# Mutating an antibody Fv against a DUF4365 domain-containing protein

The target was a DUF4365 domain-containing protein from Actinokineospora.

Target sequence: MVDARRVLEDRAVIRVTSLFQESGHVVQKIDGHNDFGEDLYVSFTESCRPTGYTIAVQVKGGLSYRSARGYRVRVRQHAESWRKANAPVVCVVYDPTTDLLYWANASEQLRSAVSLRSIEIPRSAVLDLASVEAFVRDLREYIDDRPAGARLG

Starting Fv, numbered sequentially along each chain: VH: QVQLVQSGAEVKKPGASVKVSCKASGYDFREFPTSWVRQAPGQGIEWMGWIYLLIDATNYAQKVQGRVTMTTDRSTSTAYMDLRSLRSDDTAVYYCARQPEYDSDSDDPDRNKMVWGQGTTVTVSS VL: DVVMTQSPLSLPVTLGQPASISCRSSQSLLDDEGDIELNWFQQRPGQSPRRLIYKASNRDSGVPDRFSGSGSGTDFTLKISRVEAEDVGFYYCMQEVQSPLTFGGGTKVEIK

Structure prediction before any mutation:
């Protein structure tokens, strides 16, 4: 049902937006994006100052993303765009039965596998107020460790 | 076994209300939207709306907006469709259906099935 | 609203022969995910509807191989490769690309 899925995805976007804003980060909705409806950029701050680190977030909401090992998001037609993105792409799934957000670094998984069909999200990869600082640290380290153009002196 | 069992036939007069029940079994009723459609005699199928308990949301077709209320009773896994201010053109067979979780990411084929109730005939005549 | 137009309205067929039902939409049924949100339903006499095909071409579990769906954009077809007596009834297409959900007017399949 398209309308029920849209309501659920809208709730998921609100949850993700609120989390990062409450943590002091800048959230920008991506205009004109057509492939999943709701895409965000998150720019990390530190002590209310910009850090220069930005990630793209793909937000999913619903029960169809559950798997035996946690959650799974199909790559479908996005593999090339996600591989080419300047900012790393992070997948976030909202599970309404747990009322929690779960995440994985999609860019990292796509880099490590030639023909990846889906992004795997561990059941333990909860994204909340308690874990958001570690999340930001992990993504900043990932950005710093990327070859060519991702490294800072 | 996934099953939807609806309440029995109803005969009503114009201006009355009808409340059709749809009892779910064999699955977690909360996890799937329940849709309602109707089929007037000799005519096609018309969507009336859906209710999705998991997200506490409803959506009604504009044609019946303001006259219909869809509710659930979680303790009995039962969905209800209450249609008010009945008119003769509300005479139809009313069906409930479990909307499938049709995403290819699921390995459970049961979740991709659309399951229908047996139908409830509502006759509105003076 | 998305208008769904079926043809023919009545389809008399001979047992063992193929049958083809057409459905046309007033706009594209391609969604943001790249899926075509077109379904086909069968309603045998006196029974509830039963989904046969989803996302234009995927056969539901337990649906015989003689049923197939095809099409893209705004033009869609349901085919029955060899009609059997149990295939008598009404067939409906339905779109899920946007609310309200809308059905075609139906095609009555009957044996000559």
């Amino acid at each position: 049902m398209v309308d029920a899925r849209r309501v659920l995805e809208d709730r998921a976007v609100i949850r993700v937006t609120s989390l990062f804003q409450e943590s002091g980060h800048v959230v920008q909705k991506i205009d004109g994006h057509n492939d999943f409806g709701e895409d965000l950029y998150v720019s990390f701050t530190e002590s209310c100052r910009p850090t220069g680190y930005t990630i793209a977030v793909q937000v999913k909401g619903g029960l169809s993303y559950r798997s035996a090992r946690g959650y799974r998001v199909r790559v479908r037609q996005h593999a090339e765009s996600w591989r080419k993105a300047n900012a790393p792409v992070v997948c976030v799934v909202y599970d309404p039965t747990t009322d929690l957000l779960y995440w994985a670094n999609a860019s990292e998984q796509l880099r490590s596998a030639v023909s990846l069909r889906s992004i795997e999200i561990p059941r333990s990869a909860v994204l909340d107020l308690a874990s958001v600082e570690a999340f930001v640290r992990d993504l900043r380290e990932y950005i710093d460790d990327r070859p060519a153009g991702a490294r800072l002196g | 076994q996934v099953q939807l069992v609806q309440s029995g036939a109803e005969v009503k007069k114009p201006g009355a209300s009808v409340k059709v029940s749809c009892k779910a079994s064999g699955y977690d009723f909360r996890e799937f939207p329940t849709s309602w459609v109707r089929q007037a005699p000799g005519q096609g199928i018309e969507w009336m709306g859906w209710i999705y308990l998991l997200i506490d949301a409803t959506n009604y077709a504009q044609k019946v907006q303001g006259r219909v209320t869809m509710t659930t009773d979680r303790s009995t896994s039962t969905a209800y469709m209450d249609l008010r201010s009945l008119r003769s053109d509300d005479t139809a067979v009313y069906y409930c259906a479990r909307q499938p979780e049709y995403d290819s990411d699921s390995d459970d084929p049961d979740r991709n099935k659309m399951v229908w109730g047996q139908g409830t005939t509502v006759t509105v005549s003076s | 609203d998305v208008v769904m137009t079926q043809s023919p309205l009545s389809l008399p067929v001979t047992l063992g022969q193929p049958a083809s039902i057409s459905c046309r939409s007033s706009q594209s049924l391609l969604d943001d995910e790249g899926d075509i949100e077109l379904n086909w339903f069968q309603q045998r006499p006196g029974q509830s509807p039963r989904r046969l095909i989803y996302k234009a071409s995927n056969r539901d579990s337990g649906v015989p191989d003689r049923f197939s769906g095809s099409g893209s954009g705004t033009d869609f077809t349901l085919k029955i490769s060899r009609v059997e007596a149990e295939d008598v009834g009404f067939y409906y297409c339905m779109q899920e690309v946007q609310s309200p959900l809308t059905f075609g007017g139906g095609t009555k399949v009957e044996i000559k």

Every structure and binding effect described here was predicted by computation, not measured.

1. The first round combined VH D56->Q and VL G34->H. D56 had no steady target contact, and G34 grazed target Q77. With these mutations, the binder was predicted to hold the target less firmly. No reliable pose emerged to explain why, and the starting design remained the parent sequence.

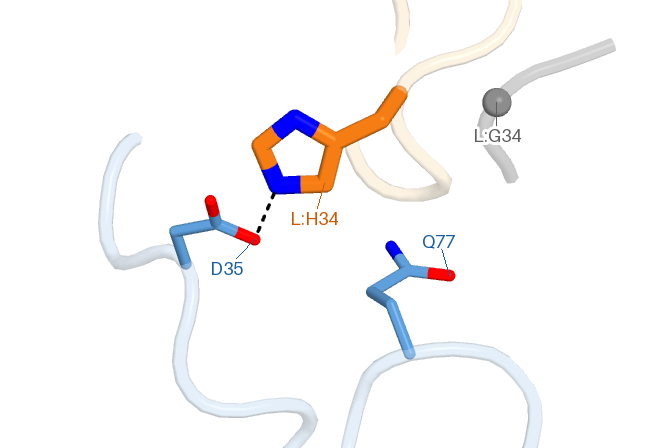
VL G34->H near target D35 and Q77, with the old side chain gray, the new one orange and target residues blue. Each close-up shows one of several predicted models, with close polar atoms joined by dashes; a bond that most other predictions lack is treated as absent in the text.

2. VL E37->Y replaced a CDR-L1 glutamate that only brushed target R5. The mutation left the Fv a stronger predicted binder. Y37 packed against target V2 and hydrogen-bonded to R5, while VL E96 gained a backbone hydrogen bond with V2. Tyrosine probably suited this spot by offering both a nonpolar ring and a polar tip. This variant became the parent sequence.

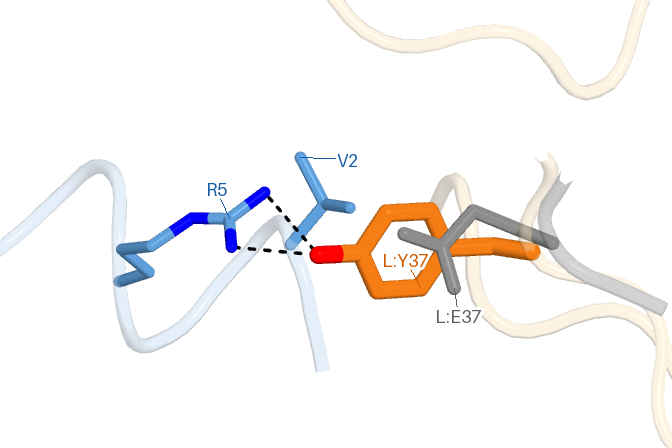
VL E37->Y with target V2 and R5.

3. VL E33->T and VL Q98->H changed a salt-bridge partner of target K60 and a residue that skimmed target D3, respectively. The variant showed reduced predicted binding and was dropped. The pose shifted, T33 only grazed target G32, and H98 made no lasting contact. Losing the charge pair may have hurt, although neither mutation was tested alone.

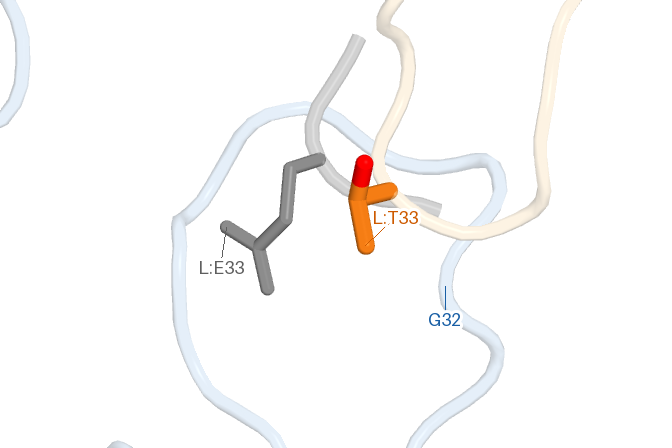
VL E33->T near target G32, with the old binder laid onto the new pose.

4. VL L30->Q, at a position without steady target contact, was paired with VL Q98->N, beside target D3. According to the structural model, the pair decreased binding, so it was discarded. Q30 stayed out of contact and N98 brushed target R6. VL V97 gained a backbone hydrogen bond to R6, but VL E96 lost its bond with target V2, possibly a poor exchange.

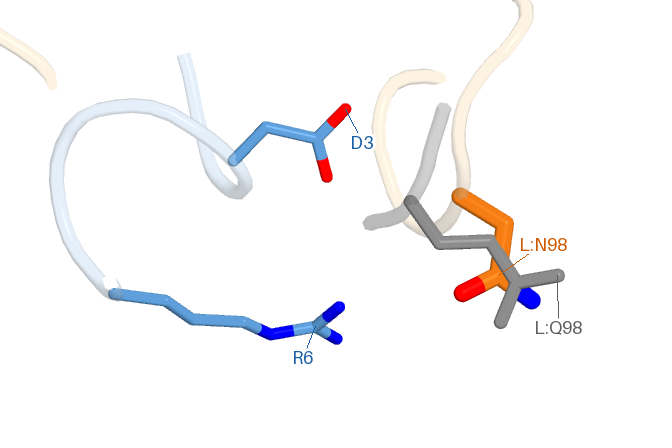
VL Q98->N with target D3 and R6.

5. VH D107->Q neutralized a CDR-H3 residue that lay against target S67 and formed a salt bridge with target R72. With this mutation, the modelled binder held the target about as firmly. Q107 kept neither contact, suggesting that the bridge was dispensable or that small adjustments elsewhere compensated. The parent sequence was unchanged.

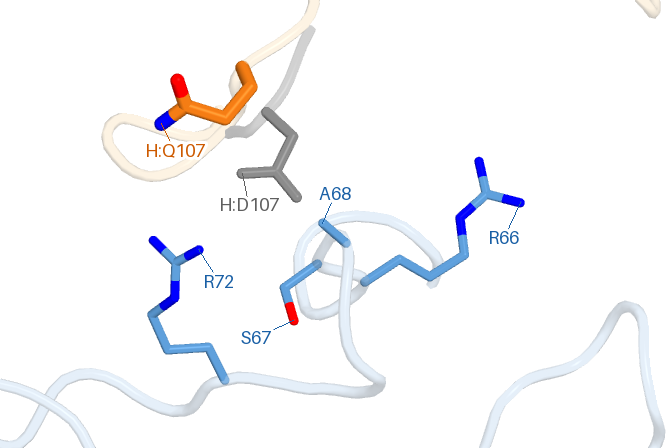
VH D107->Q with target R66, S67, A68 and R72.

6. VH Y102->F was combined with VL E96->D. Y102 had scarcely reached target M1, while E96 hydrogen-bonded to the backbone of M1 and V2. The pair left the Fv an about equally good predicted binder and was not kept. F102 packed against target A4 and R5, but the shorter D96 had just a backbone bond with M1, so gain and loss may have cancelled.

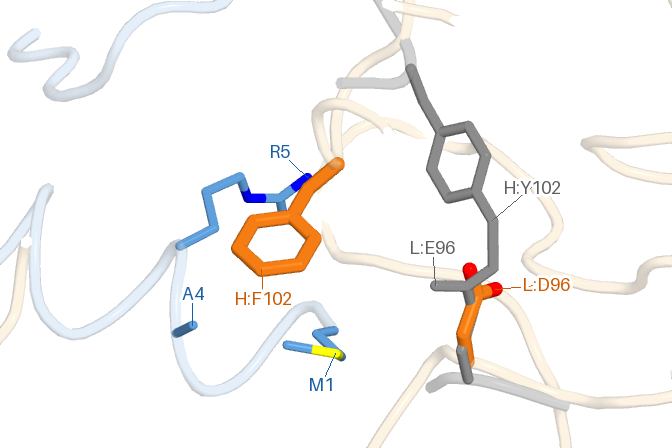
VH Y102->F and VL E96->D near target M1, A4 and R5, with the old binder laid onto the new pose.

7. This round made VH I55->D, VH Y102->H, VL L30->N and VL D32->I. I55 had rested on target A4, V7, L8 and R11, with a backbone hydrogen bond to R11. Y102 and D32 grazed target M1 and Q77, respectively, and L30 had no steady contact. The variant showed greatly reduced predicted binding, lacked a reliable pose and was rejected. Placing a charge against the helix's hydrophobic face was a plausible cause, though not an isolated one.

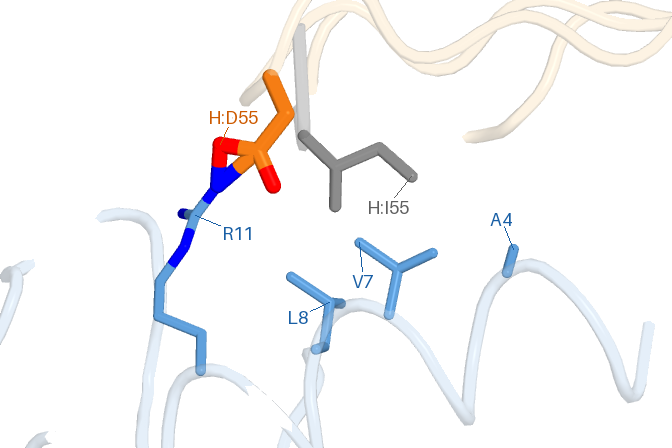
VH I55->D with target A4, V7, L8 and R11.

8. VH S35->E accompanied VL G34->S, VL D35->P and VL L101->H. S35 had brushed target M1, G34 had brushed target Q77, D35 formed a salt bridge with target R76, and L101 packed against M1. According to the model, the set decreased binding, and it was abandoned. The pose shifted, and of the new residues only H101 reached the target, grazing D3. VH P33 and W50 also lost M1, so disruption around this methionine may have been responsible.

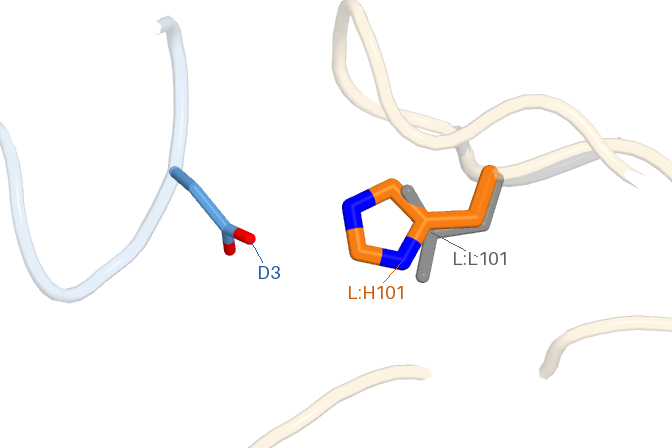
VL L101->H near target D3, with the old binder laid onto the new pose.

9. VH Q99->E put a charge on a CDR-H3 residue that packed against target M1. With it, the binder was predicted to hold the target far less firmly. No trustworthy pose was found, and the parent sequence stood. Burying a carboxylate may have been costly in these particular surroundings.

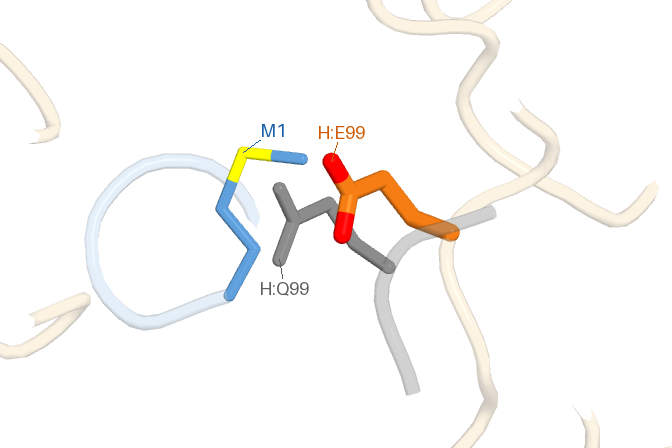
VH Q99->E with target M1.

10. VH Y102->M and VL G34->L replaced residues in marginal contact with target M1 and Q77, respectively. They left the Fv an about equally good binder in the prediction and were not retained. M102 still only skimmed M1, while L34 packed against Q77. VL D32 gained a salt bridge with target R6, and VL E33 bonded to target Q77 and H78, but losing the hydrogen bond from VL Y37 to target R5 perhaps offset these gains.

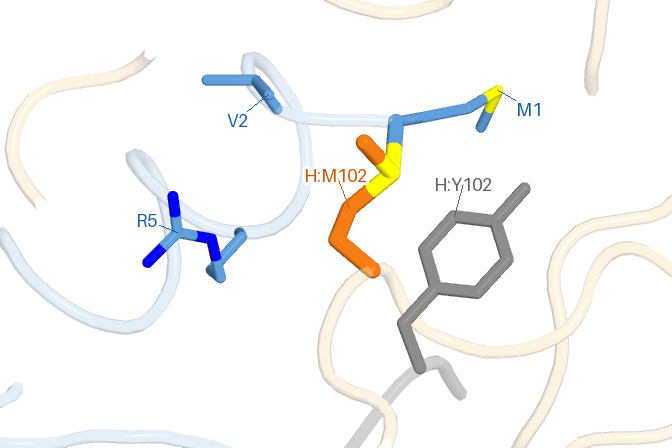
VH Y102->M near target M1, V2 and R5, with the old binder laid onto the new pose.

11. VL D35->S replaced a salt-bridge partner of target R76. The variant showed essentially unchanged predicted binding and was set aside. S35 made no steady contact, but VL K55 no longer sat close to R76. Relief of that repulsion may have balanced the lost attraction.

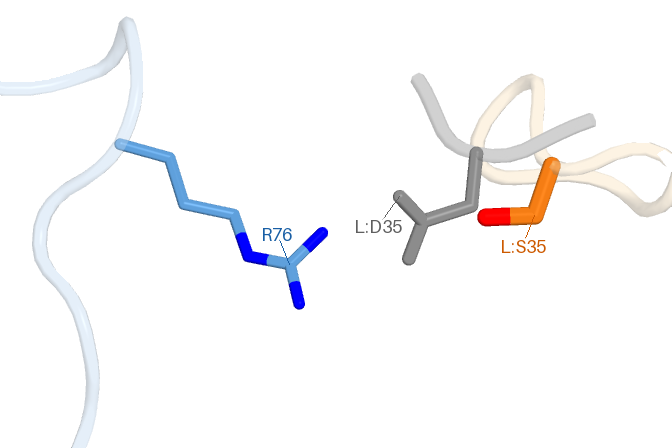
VL D35->S with target R76.

12. VH E101->D and VL E33->D shortened two acidic side chains. E101 had packed against target S64 and hydrogen-bonded to its backbone, while E33 paired with target K60. According to the model, binding was largely unaffected, so the parent sequence stayed. D101 still bonded to S64, and D33 kept the K60 salt bridge while also touching target R76. Both sites apparently tolerated a shorter reach.

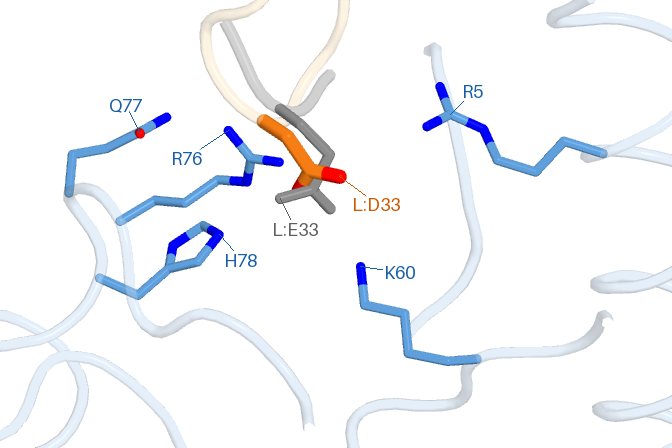
VL E33->D with target R5, K60, R76, Q77 and H78.

13. VH L53->E, at a position without steady target contact, was joined by VL Y37->W, where tyrosine met target V2 and R5. With both, the binder was expected to hold the target about as firmly, and neither was adopted. E53 remained out of contact, and W37 packed against V2 and R5 without the hydrogen bond. Aromatic packing may therefore have mattered more than the hydroxyl.

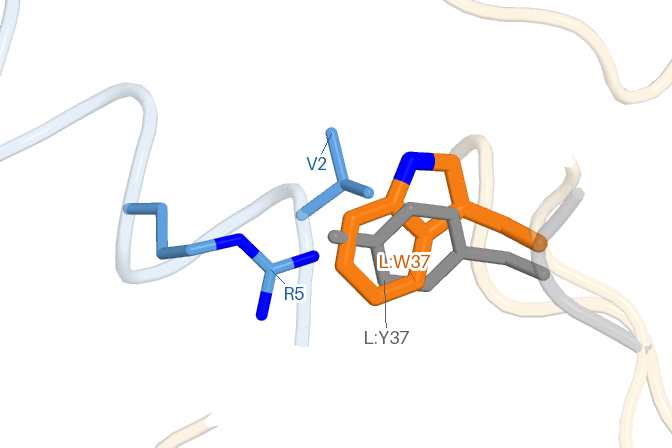
VL Y37->W with target V2 and R5.

14. VL D31->S removed a carboxylate that formed a salt bridge with target R5. The mutation left the Fv a weaker predicted binder and was discarded. S31 had no lasting contact, and VH P33 and VL E96 lost contacts with target M1 and V2, respectively. The bridge probably helped seat the target's N-terminal helix.

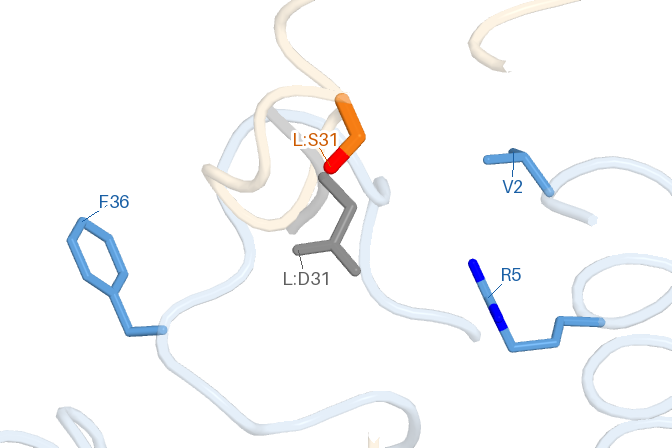
VL D31->S with target V2, R5 and F36.

15. VH T34->I, VH Y102->L and VH D103->G were combined with VL E96->D. T34 had no steady contact, Y102 and D103 grazed target M1 and S64, respectively, and E96 bonded to the backbone of target M1 and V2. The variant showed improved predicted binding and became the parent sequence. L102 packed against target A4 and R5, G103 brushed R5 and S64, D96 had a backbone bond with M1, and I34 remained out of contact. Glycine may have let CDR-H3 settle around the leucine, but no single mutation could be credited.

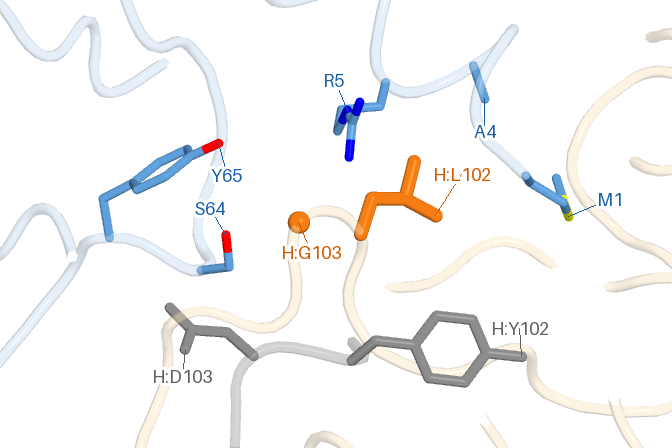
VH Y102->L and VH D103->G near target M1, A4, R5, S64 and Y65, with the old binder laid onto the new pose.

16. VH Q99->E and VL L101->H changed two residues that packed against target M1. According to the model, the pair increased binding, and it was kept. Both still touched M1, while H101 and VH W50 gained packing and hydrogen bonds with target D3. Each mutation had featured in a weaker predicted binder earlier, so context evidently mattered. Histidine may have given E99 more polar surroundings, or the round 15 mutations may have accommodated it.

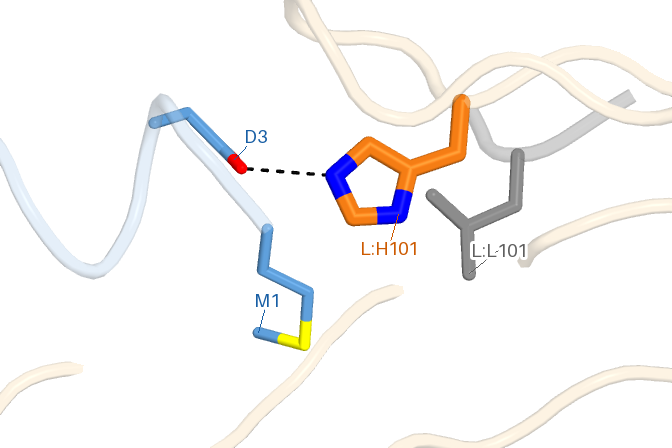
VL L101->H with target M1 and D3.

The round 16 variant was the best overall, with a confidently modelled interface and far better predicted binding than the starting design. It carried VH T34->I, Q99->E, Y102->L and D103->G, plus VL E37->Y, E96->D and L101->H.

Final sequence: VH: QVQLVQSGAEVKKPGASVKVSCKASGYDFREFPISWVRQAPGQGIEWMGWIYLLIDATNYAQKVQGRVTMTTDRSTSTAYMDLRSLRSDDTAVYYCAREPELGSDSDDPDRNKMVWGQGTTVTVSS VL: DVVMTQSPLSLPVTLGQPASISCRSSQSLLDDEGDIYLNWFQQRPGQSPRRLIYKASNRDSGVPDRFSGSGSGTDFTLKISRVEAEDVGFYYCMQDVQSPHTFGGGTKVEIK

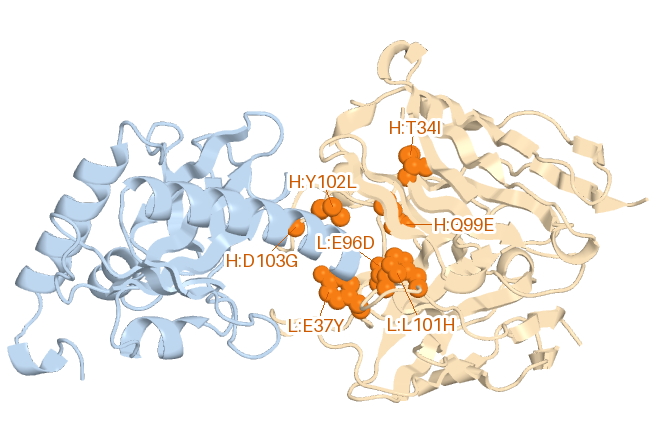
The final complex, with the target pale blue, the binder pale orange and side chains that differ from the start as orange spheres.

The predictions favored a close fit around the target's N-terminus and first helix. An aromatic residue at VL 37 covered target V2 and R5, and an acid at VL 31 paired with R5, the two preferences best supported by single mutations. Nonpolar VH W50, I55 and L102 lined the helix in the final model, while VH E99 and VL H101 met target M1, with H101 also bonding to target D3.

Beyond the helix, the predictions were consistent with keeping an acid at VL 33 for target K60 and a CDR-H3 shaped to hydrogen-bond around target S64. The salt bridges from VH D107 and VL D35 each appeared expendable when tested. The models argued against removing the charge at VL 31, introducing VH E99 without its accompanying mutations and, more tentatively, placing an acid at VH 55.